# Substitutions at a minibinder interface with a cupin

The target was a cupin from Pseudomonadota.

Target sequence: MHNWGLARWFADGFGHDSPHFDCQSALNHDPCEERFGGSAMGVVMKPAVDAMTVTAVKGGTPLLPEKDRRSLGPHEFGGPYESRNLGDLFGLTQYGVMMETLPPGSRSSIRHWHTKSDEFVMVLEGELTLVTNEGETVTRSGMVVGFPAGKANAHHLINQSDADARFLVVGTRMPGDEVHYPHDDFKWAVSDDGTRFAAHKDGTPY

Starting binder sequence: MKNFMITITLKRDGKKKIVAEAIVEPDGKVIHFELISRDLNKPNGYSNFVLTDEEYEEVIEQFLEKLKEKLS

All structures and binding effects described here were computed, and none was measured.

## The binder helix and the loop beside target Glu76

Round 1 introduced Y56L in the binder helix, where Tyr56 lay against target Lys58 and hydrogen-bonded to the backbone of target Gly60. The variant ranked lower, so the starting design remained the parent, the best design so far. No reliable binding mode emerged, but leucine cannot form that hydrogen bond, which may explain the loss.

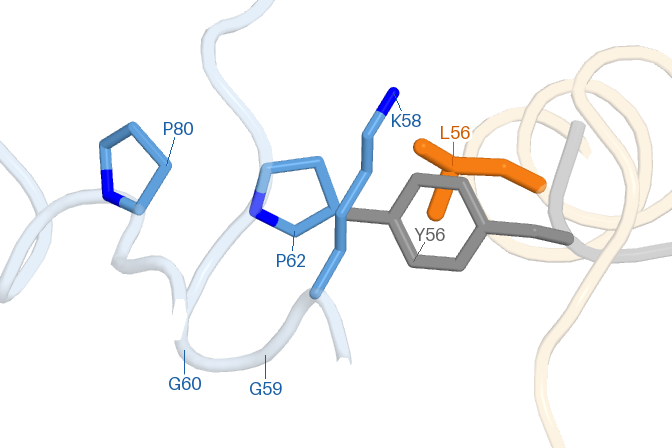
Y56L beside target Lys58, Gly59 and Gly60, with the old side chain in gray, the new one in orange and target residues in blue. Here and below, any dashes link polar atoms that lie close in one sampled model; only those that persist from model to model count as bonds in the text.

Round 2 combined V30N, L35N and S37K. Binder loop residue Val30 contacted target Phe77, and its backbone hydrogen-bonded to target Glu76 and Arg107. Binder Leu35 grazed target Lys58 and Gly59, while Ser37 had no consistent partner. Predicted binding weakened, and the parent was kept. The variant could not be placed reliably; a polar asparagine beside the target's aromatic ring was one possible cause.

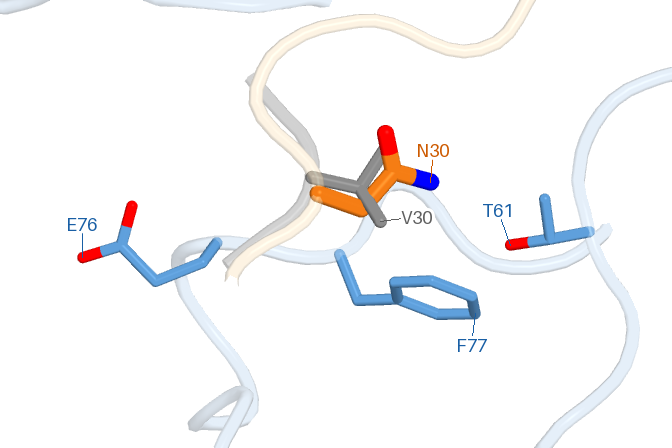
V30N near target Thr61, Glu76 and Phe77.

Round 3 tested P43S, F63M and L71I. In the binder helix, Phe63 lightly touched target Thr61 and Leu71 brushed target Leu72 and His75; binder loop residue Pro43 made no regular contact. The modelled interface deteriorated, and the set was dropped. The variant's position was uncertain, and such marginal contacts did not explain the result.

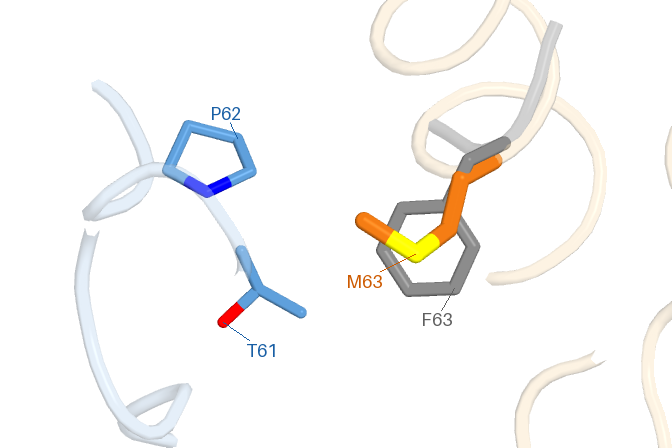
F63M beside target Thr61 and Pro62.

Round 4 made the loop substitution K29R. Binder Lys29 rested against target Glu76 and formed salt bridges with both it and target Asp184. The variant was predicted to bind better and became the parent. Arg29 kept these interactions despite lying near the positive target Arg107. The binder also shifted, bringing its Phe63 against target Thr61 and giving its Leu71 a packing contact and a backbone hydrogen bond with target Arg70. Arginine's broader charged group may have spanned the acidic residues more comfortably.

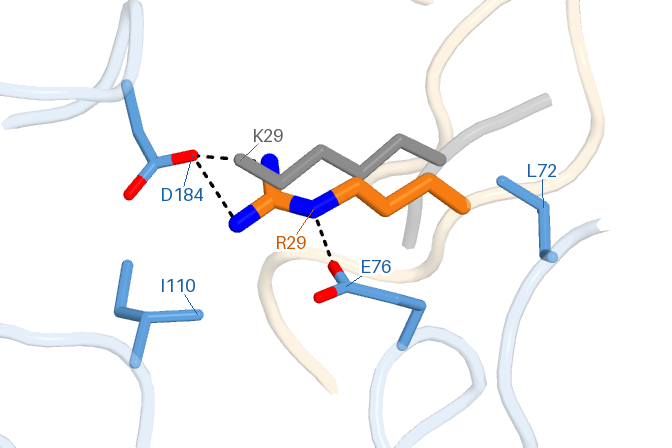
K29R among target Leu72, Glu76, Ile110 and Asp184.

## The binder strands and adjoining loops

Round 5 brought together E21I, I23K and I60E. On the binder's second strand, Glu21 grazed target Ala198, and Ile23 nestled against target Phe186, Ala198 and Tyr206. Binder helix residue Ile60 met target Pro62. This variant ranked far lower and was discarded. It had no dependable placement, plausibly because charges had entered sites of nonpolar packing.

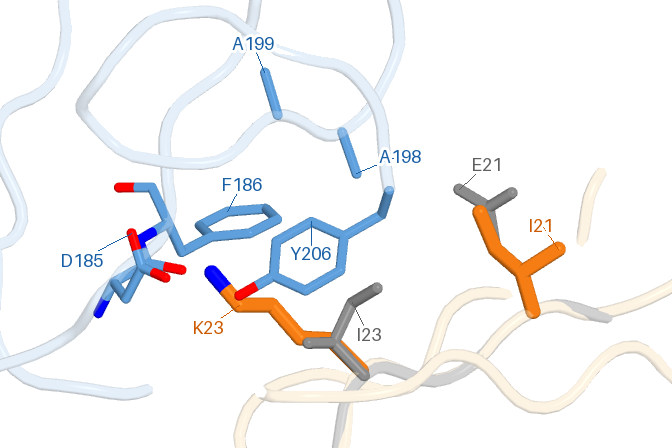
I23K and E21I overlaid on the parent's pose, near target Phe186, Ala198 and Tyr206.

Round 6 comprised M5L, R29Q, S47H and Y56W. Binder Met5 contacted target Tyr206, Arg29 bridged target Glu76 and Asp184, and binder Ser47 had no lasting contact. Binder Tyr56 lay along target Lys58 and Gly59, hydrogen-bonding to the target backbone at Gly59 and Gly60. The set was expected to reduce affinity sharply and was rejected. The complex was poorly defined. Lost charge at position 29 or the missing tyrosine hydroxyl could have contributed.

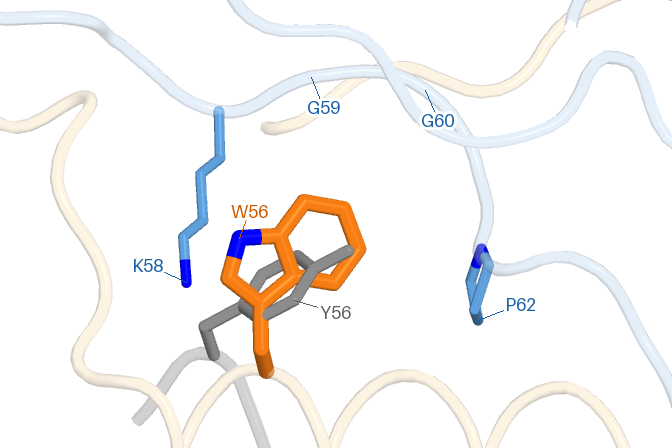
Y56W beside target Lys58, Gly59, Gly60 and Pro62.

In round 7, R29E alone reversed the charge of the binder residue paired with target Glu76 and Asp184. The modelled interface deteriorated severely, so Arg29 stayed. Although no new contacts could be trusted, glutamate probably turned attraction to this acidic site into repulsion.

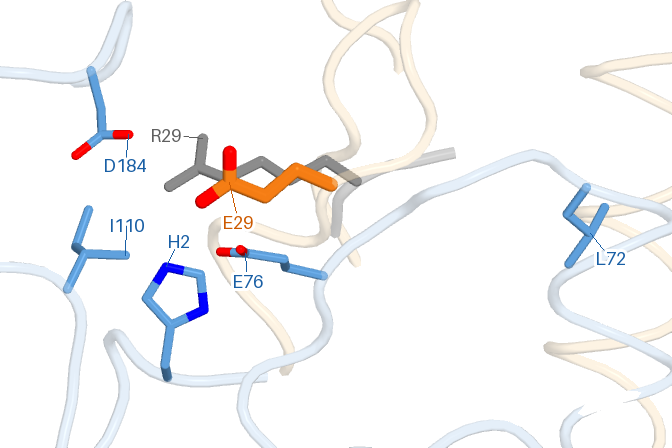
R29E near target Leu72, Glu76 and Asp184.

Round 8 introduced T9E, D27S and H32L. Binder Thr9 had no regular partner, Asp27 leaned on target Leu72, and His32, on the binder's third strand, sat against target Phe186 and Trp188. The substitutions were predicted to strengthen binding, and all were carried forward. Leu32 retained the aromatic neighbours, Ser27 only skimmed target Arg70 and Leu72, and binder Glu9 stayed unengaged. As the binder moved, its Glu34 lost a salt bridge to target Arg196 and its Leu71 lost the hydrogen bond to target Arg70. Leucine may suit the aromatic patch better than the more polar histidine, but its effect was not isolated.

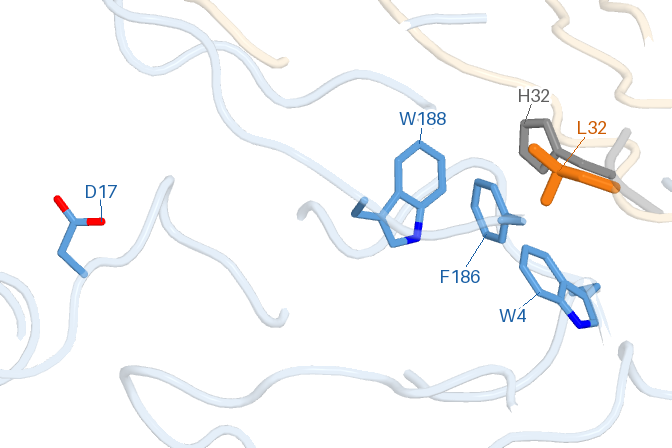
H32L beside target Phe186 and Trp188.

Round 9 tested S37T at a binder loop position without persistent target contact. The ranking was essentially unchanged, and the parent was retained. The binder shifted, but Thr37 likewise found no stable partner, which probably explained the neutral result.

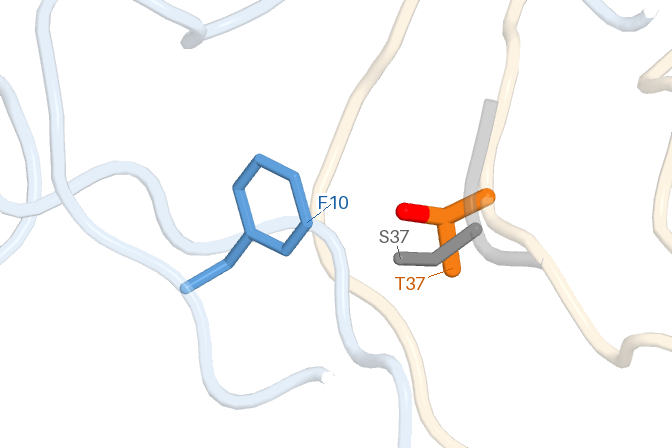
S37T shown with target Phe10.

## Contacts around target Tyr206, Phe77 and Lys58

Round 10 combined I23F, G28W, P43L and L64M. Binder Ile23 contacted target Phe186 and Tyr206, and binder Leu64 met target Pro62. In the binder loops, Gly28 brushed target Leu72 and Phe77, while Pro43 grazed target Thr195. The variant was predicted to bind far worse and was set aside. Its binding geometry was unresolved. The new aromatic side chains may have crowded the interface, or replacing glycine may have strained the loop.

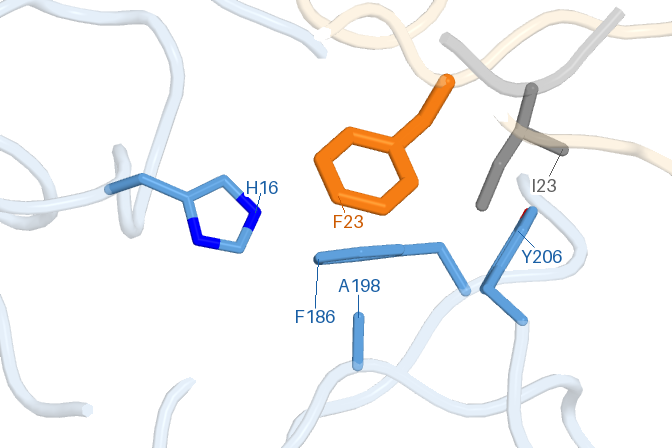
I23F among target Phe186, Ala198 and Tyr206.

Round 11 applied S27Y, V30F, P43N and D53Y. Binder Ser27 and Pro43 made only glancing contacts, whereas Val30 held its loop against target Glu76, Phe77 and Arg107. Binder helix residue Asp53 formed a salt bridge with target Lys58. Predicted binding weakened greatly, leaving the parent in place. No reliable arrangement was found; excess bulk at position 30 and removal of the helix charge were both plausible contributors.

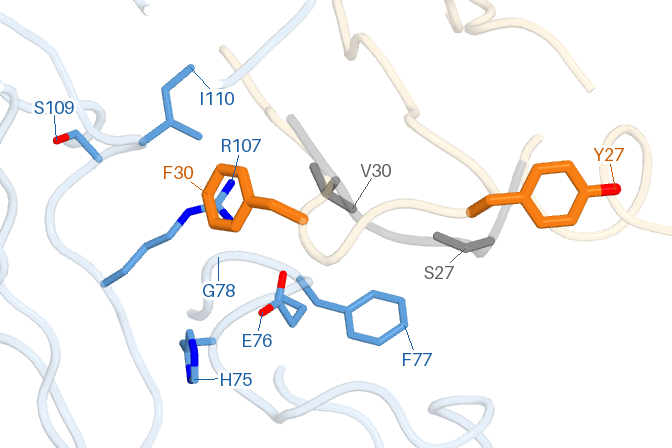
V30F and S27Y overlaid on the parent's pose, near target His75, Glu76, Phe77 and Arg107.

Round 12 consisted of M5V, R29E, D53E and Y56N. The original binder residues engaged, respectively, target Tyr206, the Glu76 and Asp184 pair, Lys58, and the stretch from Lys58 to Gly60. The variant ranked far below the parent and was not kept. Its contacts could not be assigned. R29E had been very damaging alone and may have sufficed here, so little could be inferred about the other substitutions.

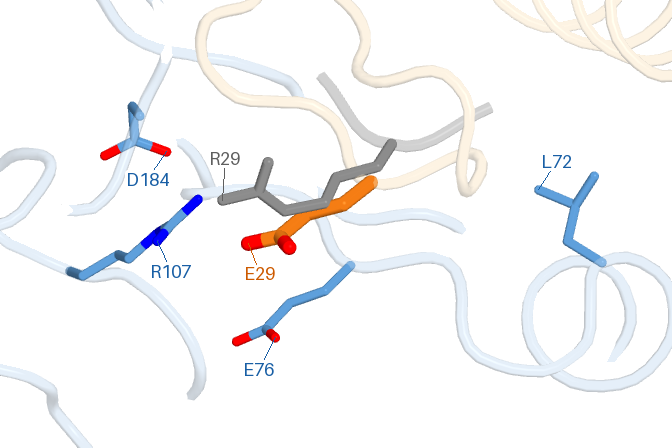
R29E with target Glu76, Arg107 and Asp184.

## The target's acidic site and the periphery

Round 13 examined R29V, replacing the binder arginine that paired with target Glu76 and Asp184. A large reduction in affinity was expected, and the parent was kept. Val29 still touched target Glu76 but formed no salt bridges. The binder shifted, and its Val30 lost the backbone hydrogen bonds to target Glu76 and Arg107; a restored salt bridge between binder Glu34 and target Arg196 did not compensate. A long, positive side chain thus appeared to help hold the adjoining backbone in place.

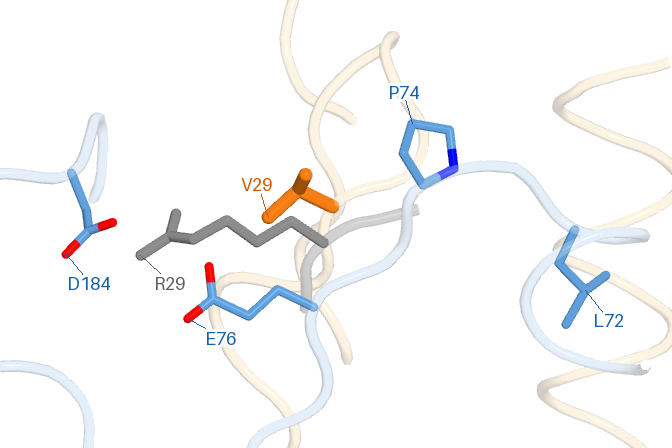
R29V near target Leu72, Pro74, Glu76 and Asp184.

Round 14 joined R29K, I31S, E34R and D53Q. Binder Arg29 was paired with the target's acidic site, and binder Asp53 with target Lys58. On the binder's third strand, Ile31 contacted target Asp184 and Phe186 and made a backbone hydrogen bond with target Arg107, while Glu34 lay against target Arg8 and Trp188. The modelled interface deteriorated markedly, and the set was discarded. No trustworthy placement resulted. Lysine had already ranked below arginine, and reduced packing at position 31, repulsion from target Arg8 or loss of the helix salt bridge could have added to that cost.

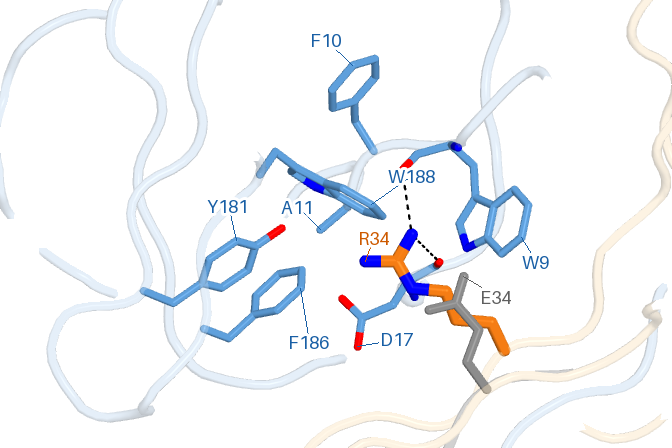
E34R near target Trp9, Phe186 and Trp188.

Round 15 introduced K2E, S37T and F49P in the binder loops and Q62K in its helix. None of the original residues touched the target consistently. The combination was expected to enhance affinity and became the parent. The new residues also lacked stable contacts, but the binder shifted so that its Val30 reached target Thr61 and its Asn44 formed a backbone-to-backbone hydrogen bond with target Arg196. The effect was presumably indirect, perhaps through proline restricting the loop. S37T alone had been neutral, and no single substitution could be credited.

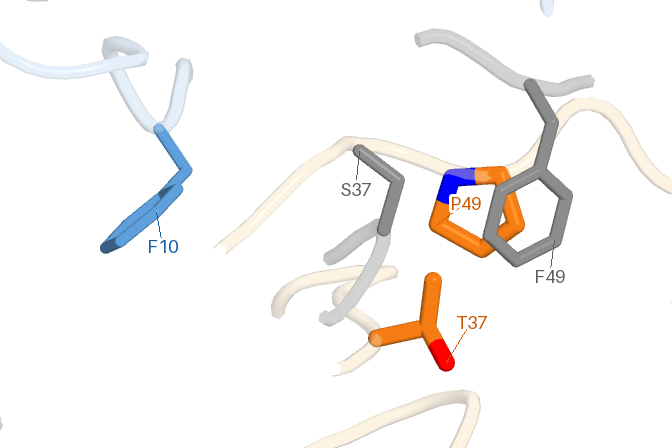
F49P and S37T shown with target Phe10.

## The interface as a whole

The best design came from round 15 and carried K2E, T9E, D27S, K29R, H32L, S37T, F49P and Q62K. It ranked far higher than the starting design, although its interface was predicted with only moderate confidence.

Final binder sequence: MENFMITIELKRDGKKKIVAEAIVEPSGRVILFELITRDLNKPNGYSNPVLTDEEYEEVIEKFLEKLKEKLS

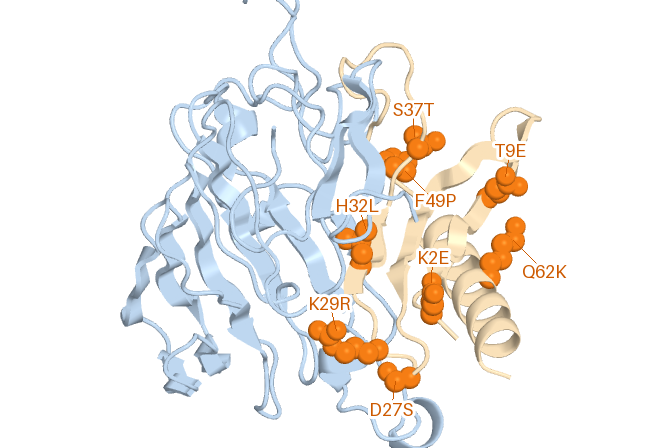
The final complex, with the target in pale blue, the binder in pale orange and side chains that differ from the start as orange spheres.

The predictions most clearly favored a long, positive side chain at binder position 29, facing target Glu76 and Asp184, although only the Asp184 salt bridge persisted in the final model. Arginine ranked above lysine, and glutamate and valine fell far below arginine. At binder position 56, tyrosine was preferred to leucine, probably because it both packed against and hydrogen-bonded to the target stretch from Lys58 to Gly60.

Evidence elsewhere came from combined substitutions and was less certain. It favored a compact nonpolar residue at binder position 30, beside target Phe77, with its backbone free to bond to target Glu76 and Arg107. Hydrophobic binder residues appeared to suit the target's rings: Ile31 and Leu32 at the Phe186 and Trp188 patch, Met5 and Ile23 at Tyr206, and Ile60 and Leu64 at Pro62. Binder Asp53 complemented target Lys58.

Overall, the predictions disfavored removing the positive charge at position 29, placing charged or polar groups in the hydrophobic contacts, and adding aromatic bulk in and around the binder loop at positions 27 to 30. Several positions outside the direct contacts left more room for change.